An isoleucine at the very end of the transcriptional repressor DicA marked one edge of the binding site, a largely helical surface rich in leucines and phenylalanines. An 89-residue minibinder lay against it with its first two helices.

Target sequence: MEFDYKGIGSRLQKRRKELGYTQEYVSEQTGITPFYISKMENGHVRFSLDMLITLTNCLKMDLGTALFGQRLIRDNTPASDFLFFYERASKKQRQILDNLVELIKTI

Starting binder: SDDEEAAENNALWARMRRRARELRRLIAALEDPAEADELLMQLLVAGYQFFYDLMFGSRRERRRARRRMRRLLRRQEAKVRRLRRRAAA

Predicted structure:
């Protein structure tokens, strides 16, 4: 399964706009070029987790929300983007996802 | 083999969950839970990184991710033991 970089990028863009931040402002705060931020927001690059963490920190955004569209918290498993990915995931990928969810629920 | 790798990964996930439960108990028990809370946050971030590497990494990157996680859990051990002693005092 390929991760939905377009979905992730869309959520990053929405959050940036909610904060009233320009791509130039985010570039100044993170060291990522405005061009690369545009590519991340449009899903045109397979960005690293380090890059995603840097951007979500600047956007005051939970990493789980960026990855999955909703917080992965105990007793409130979202029915939207998480279930969409889960239904398409291989057995191995489902096991990895299940383990992450169980860890988050424990924290 | 794929089955052996899955077993190693699952064992590490179980260790991480066990550590998280220990830290939550310490946070609830300590007068000053700041250090335990920091360790829990370290574990959360490491969990996301471990997930990402297992999901998208090469075989070499997945092996490296497992080594990093084992090292993290070992580094936390002494701090957790100290915090347990404080909680018992």
């Amino acid at each position: 399964m390929e991760f939905d970089y377009k979905g992730i990028g869309s959520r990053l863009q929405k959050r940036r706009k909610e904060l009233g931040y320009t791509q130039e402002y985010v570039s100044e705060q993170t060291g990522i070029t405005p061009f690369y931020i545009s590519k991340m927001e449009n899903g045109h690059v397979r960005f690293s987790l380090d890059m995603l963490i840097t951007l979500t920190n600047c956007l005051k955004m939970d990493l789980g929300t960026a990855l999955f569209g909703q917080r992965l918290i105990r007793d409130n498993t979202p029915a939207s983007d998480f279930l969409f990915f889960y239904e398409r995931a291989s057995k191995k990928q489902r096991q990895i996802l299940d383990n992450l969810v169980e860890l988050i629920k424990t924290i | 083999s794929d089955d052996e790798e899955a077993a190693e990964n699952n064992a590490l996930w179980a260790r991480m969950r066990r550590r998280a439960r220990e830290l939550r108990r310490l946070i609830a028990a300590l007068e000053d839970p700041a250090e335990a809370d920091e360790l829990l946050m370290q574990l959360l971030v490491a969990g996301y990184q471990f997930f990402y590497d297992l999901m998208f990494g090469s075989r070499r990157e997945r092996r490296r991710a497992r080594r990093r996680m084992r090292r993290l859990l070992r580094r936390q051990e002494a701090k957790v033991r100290r915090l347990r002693r404080r909680a018992a005092a």

All structures and outcomes here were computational predictions, untested by experiment. Each step mutated the template, meaning the best design so far, and was compared with it. Mutated residues always belonged to the binder, and their contact partners to the target.

## Step 1: Asn10 and Gln49

Asparagine 10 was mutated to glutamate and glutamine 49 to leucine. In helix 1, Asn10 had hydrogen-bonded to the target's Asn99, while Gln49 in helix 2 had rested on the target's Leu49. The pair gave a predicted loss and was dropped. Glu10 bonded to both Gln95 and Asn99, but the new leucine only grazed Met1, so lost packing may have outweighed the added bond.

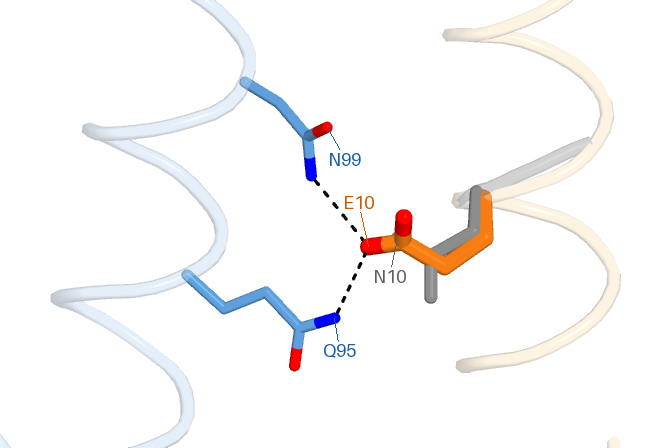
Asparagine 10 to glutamate beside Gln95 and Asn99, with the old side chain gray, the new one orange and target residues blue. In every panel, a dashed line is a polar contact in that particular model; a bond that most other predictions lack is treated as absent in the text.

## Step 2: Gly47

Glycine 47 in helix 2, lightly touching the target's Leu100 and Leu103, was mutated to glutamate. This was predicted to weaken binding greatly, and no reliable complex emerged. There was probably little room for a side chain here, especially a charged one facing leucines.

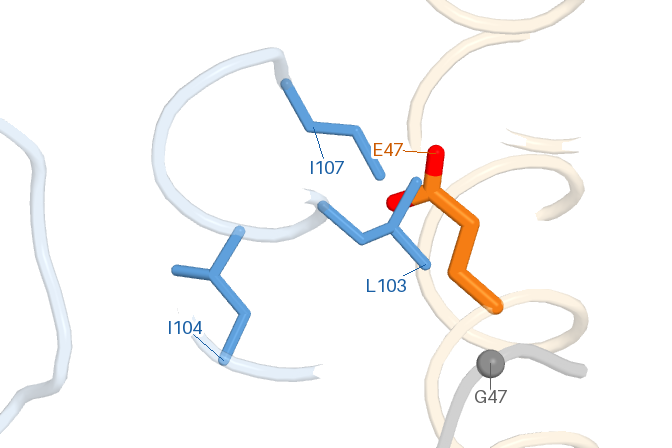
Glycine 47 to glutamate near the target's Leu103, Ile104 and Ile107.

## Step 3: Trp13 and Leu44

Tryptophan 13 was changed to lysine and leucine 44 to phenylalanine. Trp13 in helix 1 had covered Asn99, Leu100 and Leu103, and Leu44 in helix 2 had met the terminal Ile107. A large predicted loss followed, with the binder's position uncertain. Removing the broad indole, crowding Ile107, or both could have been responsible.

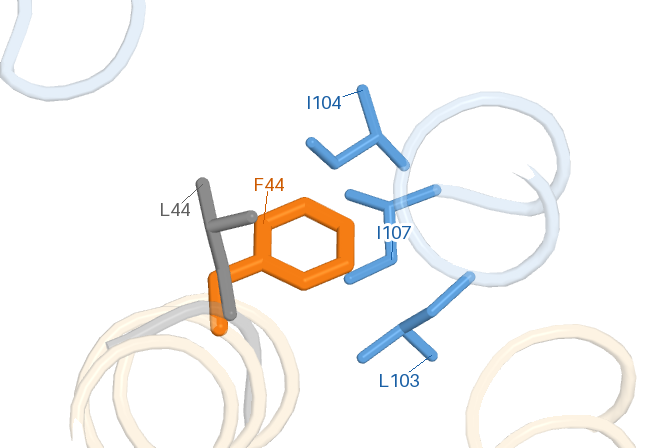
Leucine 44 to phenylalanine near the target's Leu103, Ile104 and Ile107.

## Step 4: Tyr48

Tyrosine 48, which reached from helix 2 to the target's Leu63, Gly64, Leu67, Leu100 and Ile104, was mutated to glutamine. The mutation was expected to reduce affinity sharply. No dependable pose remained, suggesting that a polar amide could not replace the ring in this hydrophobic pocket.

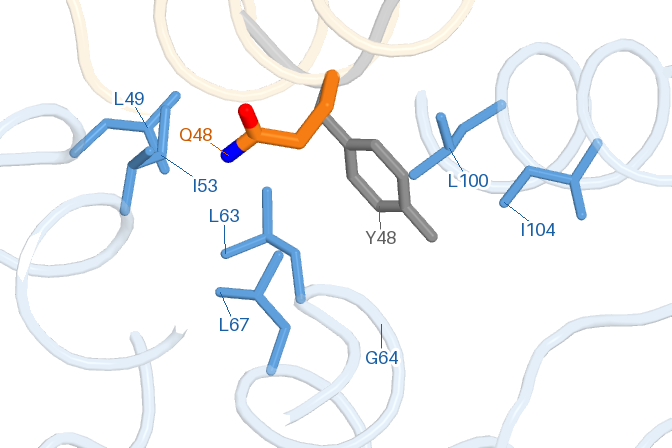
Tyrosine 48 to glutamine among target residues including Leu63, Leu67, Leu100 and Ile104.

## Step 5: Arg17

Arginine 17 in helix 1 was mutated to tryptophan. It had hydrogen-bonded to Asn99 and lain against Glu102 and Leu103. Binding was predicted to diminish severely, and the binder could not be placed reliably. A flexible, positive side chain probably suited this partly acidic surface better than a rigid ring.

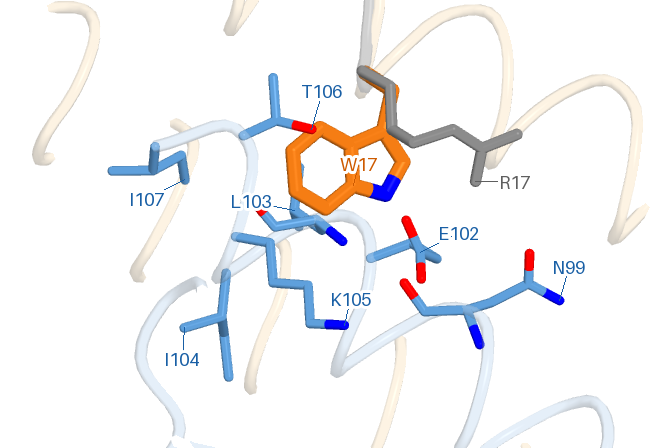
Arginine 17 to tryptophan near the target's Asn99, Glu102, Leu103 and Thr106.

## Step 6: Leu44

The mutation of leucine 44 to tyrosine replaced a neighbor of the target's Ile107. It produced a predicted loss and an unresolved pose. The phenol may have been too bulky or polar for this spot.

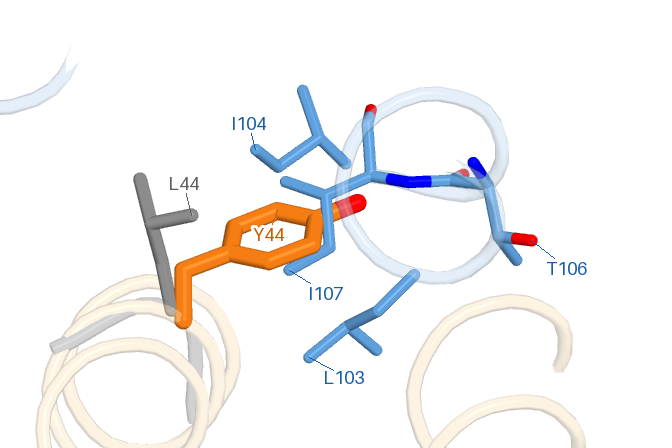
Leucine 44 to tyrosine near the target's Leu103, Ile104, Thr106 and Ile107.

## Step 7: Met16 and Tyr48

Methionine 16, which touched Leu103 from helix 1, was changed to glycine, and tyrosine 48, in the pocket by Leu67 and Leu100, to threonine. Together they were predicted to weaken binding markedly, and no trustworthy arrangement was found. Threonine probably underfilled the pocket, although glycine could also have loosened helix 1.

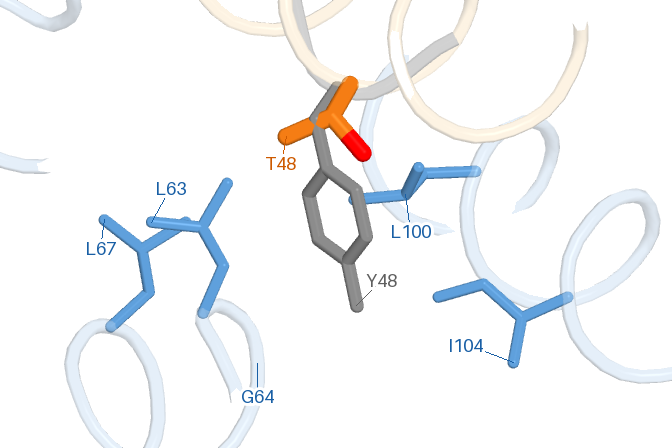
Tyrosine 48 to threonine near the target's Leu63, Gly64, Leu67, Leu100 and Ile104.

## Step 8: Trp13

Tryptophan 13, lying across Asn99, Leu100 and Leu103, was mutated to phenylalanine. This was expected to reduce affinity. The smaller ring kept Asn99 but lost both leucines, a likely cost that new contacts elsewhere did not offset.

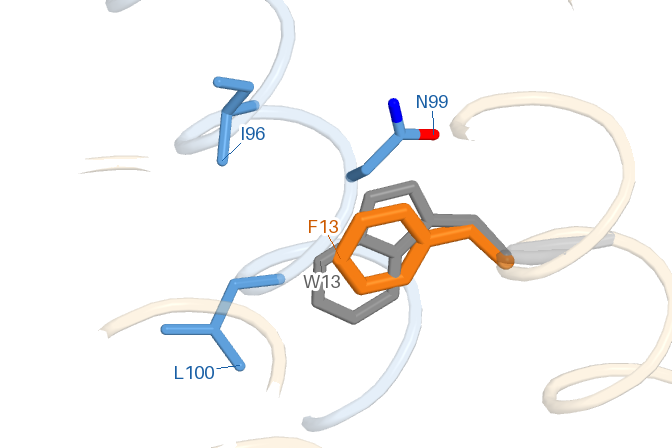
Tryptophan 13 to phenylalanine near the target's Ile96, Asn99 and Leu100.

## Step 9: Phe51

Phenylalanine 51 in helix 2 was mutated to glutamate. Its ring had nestled among the target's Phe68, Ile96, Leu97 and Leu100. The predicted loss was large, and the pose became unreliable. Burying a carboxylate among these nonpolar groups would have cost it its water without supplying a partner.

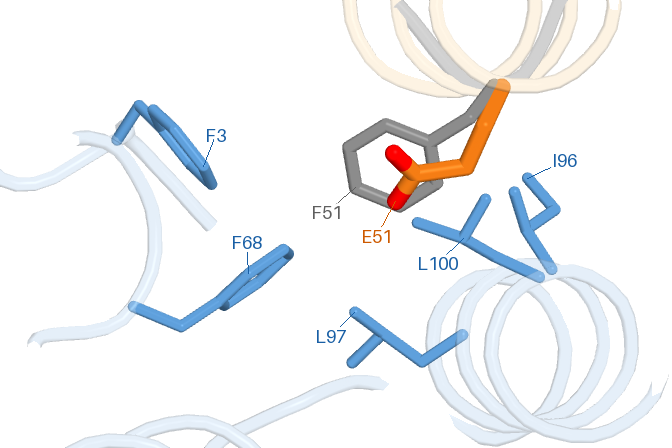
Phenylalanine 51 to glutamate near the target's Phe3, Phe68, Ile96, Leu97 and Leu100.

## Step 10: Tyr48 and Tyr52

Tyrosine 48 was changed to histidine and tyrosine 52 to phenylalanine. The first had filled the pocket by Leu67; the second, also in helix 2, had touched the target's Leu49 and hydrogen-bonded to the backbone of Phe47. Binding was predicted to diminish, with no settled pose. Either the more polar ring at 48 or the missing hydroxyl at 52 might explain this.

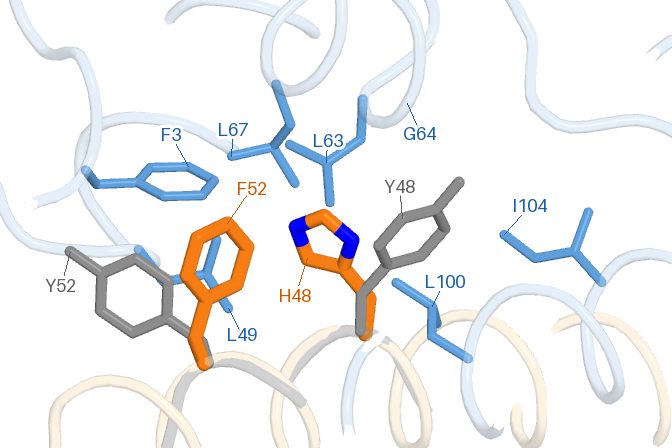
Tyrosine 48 to histidine and tyrosine 52 to phenylalanine, with target residues including Phe3, Leu49, Leu67 and Leu100.

## Step 11: Leu44 and Leu54

Leucine 44, against Ile107, was mutated to methionine, and leucine 54, against Ile96 farther along helix 2, to alanine. The result was a predicted loss without a well-defined complex. Alanine probably left Ile96 less covered, but the two effects could not be separated.

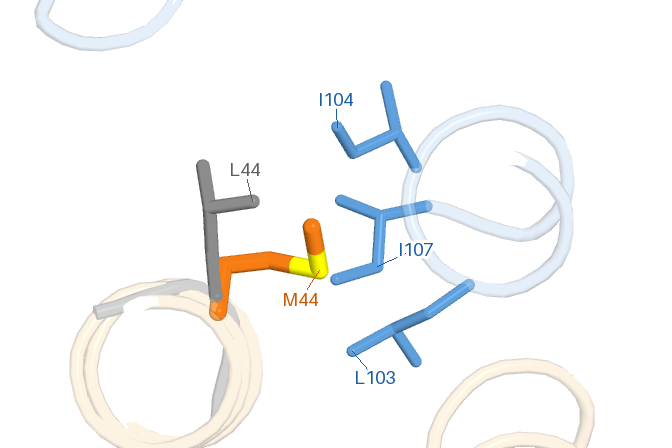
Leucine 44 to methionine near the target's Leu103, Ile104 and Ile107.

## Step 12: Arg24 and Met55

Arginine 24 was changed to lysine and methionine 55 to leucine. Arg24 in helix 1 had contacted Ile107 and hydrogen-bonded to its backbone, while Met55 in helix 2 had touched Gln93 and Ile96. These conservative mutations were expected to reduce affinity and left the docking uncertain. Side-chain shape and reach may have mattered beyond charge and hydrophobicity.

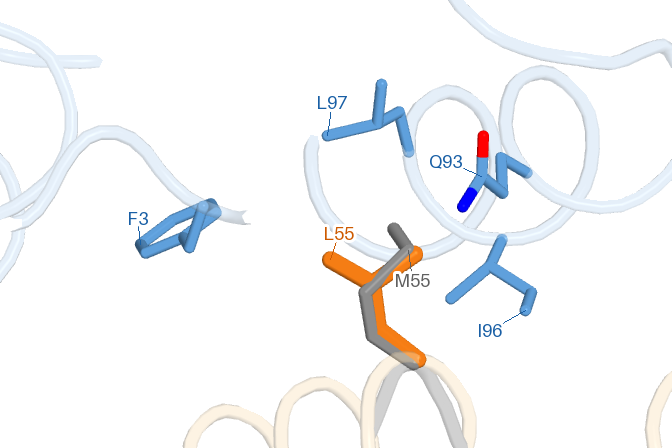
Methionine 55 to leucine near the target's Phe3, Gln93, Ile96 and Leu97.

## Step 13: Ala20 and Tyr52

Alanine 20, facing Thr106 from helix 1, was mutated to leucine, and tyrosine 52, partner of the target's Phe47 and Leu49, to isoleucine. The combination was predicted to weaken binding and yielded no credible pose. Leucine might have crowded Thr106, and isoleucine could not supply the tyrosine's hydrogen bond.

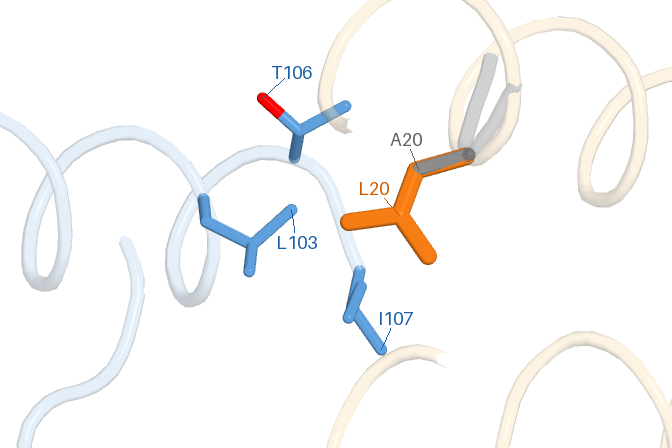
Alanine 20 to leucine near the target's Leu103, Thr106 and Ile107.

## Step 14: Arg24 and Tyr48

Arginine 24, bonded to Ile107, was changed to glutamine, and tyrosine 48, between Leu67 and Ile104, to asparagine. A steep predicted loss resulted, with no reliable placement. This was consistent with step 4, where an amide at 48 alone had a similar effect. The starting design remained the template.

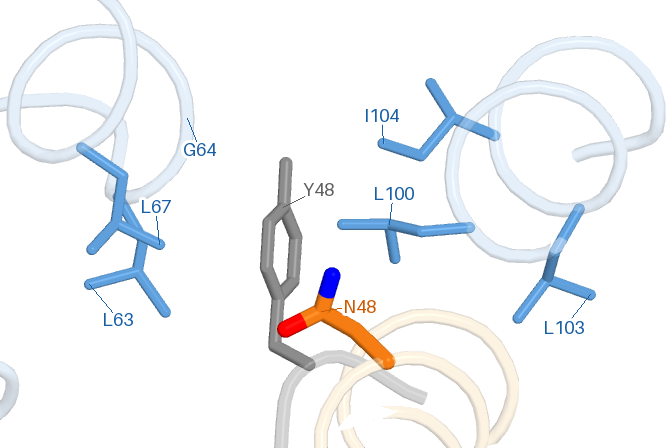
Tyrosine 48 to asparagine among target residues including Leu63, Leu67, Leu100 and Ile104.

## Step 15: Ala6

Alanine 6, early in helix 1 and without a steady target contact, was mutated to leucine. This was predicted to boost binding greatly, and the variant became the template.

Leu6 itself only brushed Gln95, too little to explain the result. Elsewhere, the binder's Asp37 bonded to the backbone of the target's Leu49, its Glu38 met Phe3, and its Arg24 formed a salt bridge with Asp50, while Met16 left Leu103 and Tyr48 left Leu67. The effect was probably indirect, through the seating of the helices. The salt bridge alone was an unlikely cause, having also appeared in steps 1 and 8.

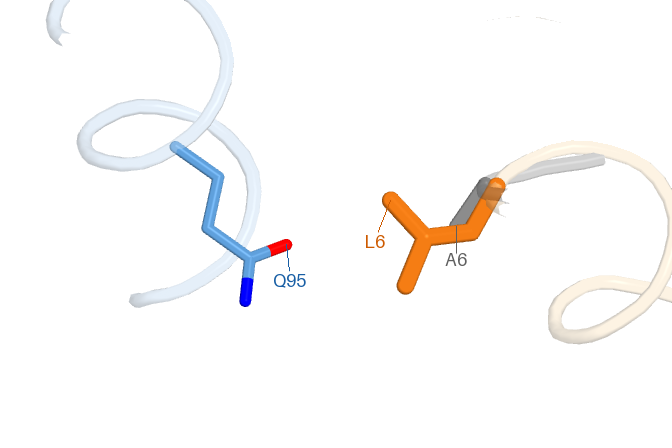
Alanine 6 to leucine beside the target's Gln95.

## Step 16: Met41 and Tyr52

Methionine 41 was changed to tyrosine and tyrosine 52 to tryptophan. In this template, Met41 in helix 2 sat among the target's Phe3, Tyr5, Phe47, Ser48, Leu49 and Leu67, whereas Tyr52 only skimmed Phe68, Gln70 and Arg74. The pair brought a predicted loss and was set aside. The binder shifted: Tyr41 bonded to Asn57, Trp52 met Phe3 and Leu49, and the binder's Asp37 and Arg24 lost their bonds to Leu49 and Asp50. Giving up the methionine's extensive packing was a plausible cause.

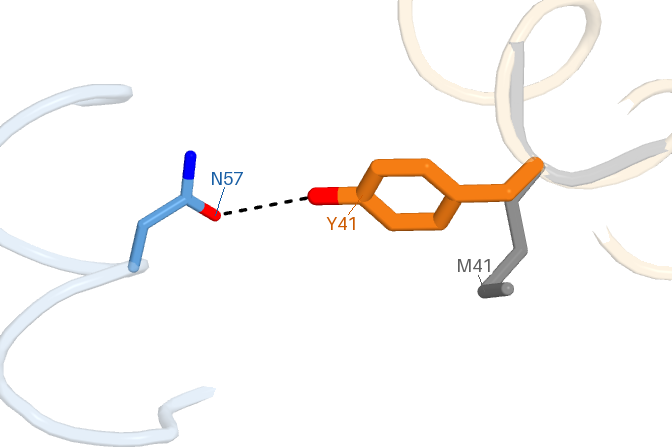
Methionine 41 to tyrosine beside the target's Asn57.

## Step 17: Gln42 and Tyr52

Glutamine 42 in helix 2, which touched Phe3, was mutated to tryptophan, and tyrosine 52, still only skimming Phe68, Gln70 and Arg74, to alanine. They were expected to enhance affinity, and both were carried forward. Trp42 spread over the target's Met1, Glu2 and Phe3, while Ala52 stayed lightly against Phe68. The indole probably buried more of the amino terminus and the tyrosine had little left to lose, though neither mutation was tested alone.

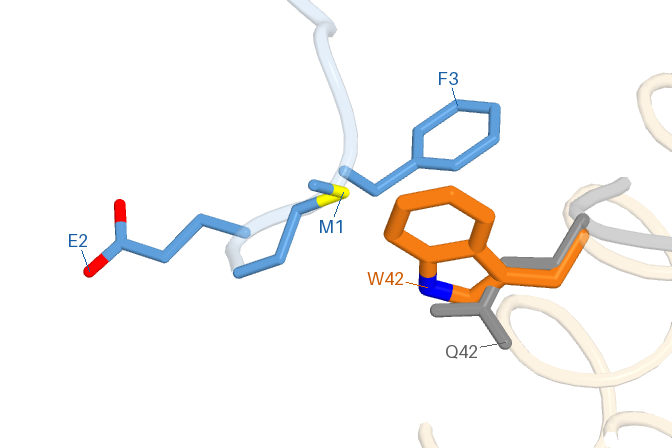
Glutamine 42 to tryptophan beside the target's Met1, Glu2 and Phe3.

## Step 18: Leu6 and Phe56

Leucine 6 was changed to isoleucine and phenylalanine 56, in helix 2, to histidine. They had only grazed Gln95 and Leu72, respectively. The outcome was a predicted gain, and both entered the template. Ile6 made no steady contact, but His56 hydrogen-bonded to the backbone of Leu72 and lay against Ile73 and Arg74; the binder's Tyr48 also regained Leu67. A ring able to bond to exposed loop backbone was the likelier contributor, although it was not isolated.

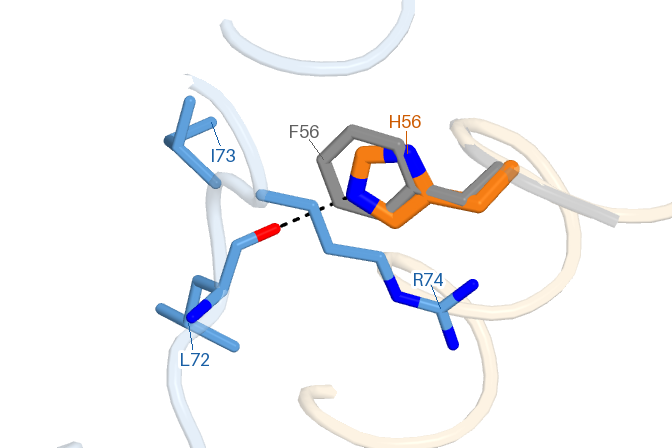
Phenylalanine 56 to histidine beside the target's Leu72, Ile73 and Arg74.

## Step 19: Leu44 and Tyr48

Leucine 44 was mutated to histidine and tyrosine 48 to phenylalanine. Leu44 had by now been touching the target's Leu49, Leu67, Leu103 and Ile107, and Tyr48 had hydrogen-bonded to the backbone of Gly64 from within its pocket. Binding was predicted to weaken greatly, so the template was retained. His44 bonded to Thr106 but lost Leu67, and Phe48 filled the pocket without the Gly64 bond. The binder's Asp37 also parted from Ser48 and Leu49. A polar ring among aliphatic residues and the missing hydroxyl could each have contributed.

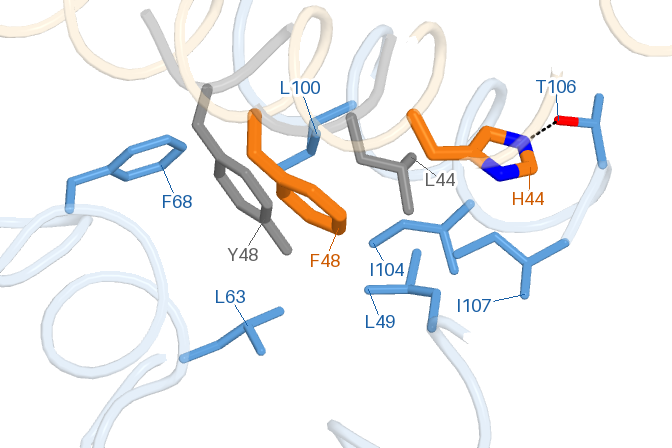
Tyrosine 48 to phenylalanine and leucine 44 to histidine, with target residues including Leu49, Phe68, Leu100, Thr106 and Ile107.

## The final design

The best design came from step 18 and carried Ile6, Trp42, Ala52 and His56. Its interface was modelled with confidence and represented a large predicted gain over the start.

Final binder: SDDEEIAENNALWARMRRRARELRRLIAALEDPAEADELLMWLLVAGYQFFADLMHGSRRERRRARRRMRRLLRRQEAKVRRLRRRAAA

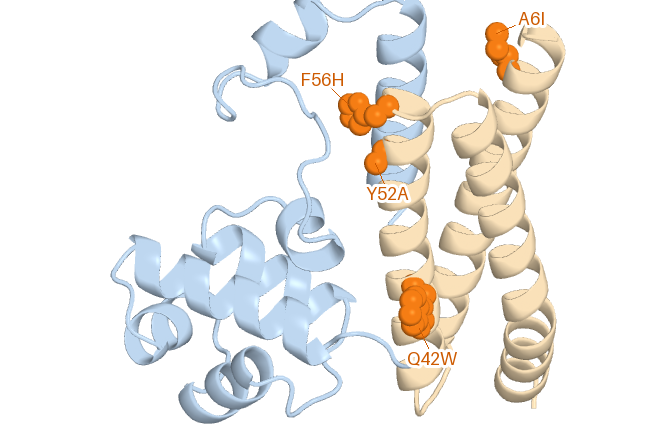
The final complex, with the target pale blue, the binder pale orange and side chains differing from the start as orange spheres.

The predictions favored a hydrophobic core on binder helix 2. It comprised tyrosine at 48, filling the pocket by Leu67, Leu100 and Ile104 and bonding to Gly64; phenylalanine at 51 against Ile96, Leu97 and Leu100; leucine at 44 by Ile107; and flexible methionine at 41 by Phe3 and Phe47. Glycine at 47 appeared to allow close approach. Helix 1 was best served by tryptophan at 13 over Leu100 and Leu103, and arginine at 17 beside Glu102.

Around this core, the favored design placed tryptophan at 42 on the target's amino terminus and histidine at 56 on the Leu72 loop, with alanine sufficing at 52. Its Arg24, Asp37 and Glu38 paired with the target's Asp50, Leu49 backbone and Arg46, respectively. A larger aliphatic residue at 6 was also favored, apparently indirectly. The predictions argued against negative charge at 47 or 51, small or polar replacements at 48, a smaller ring at 13, tryptophan at 17 and aromatic rings at 44.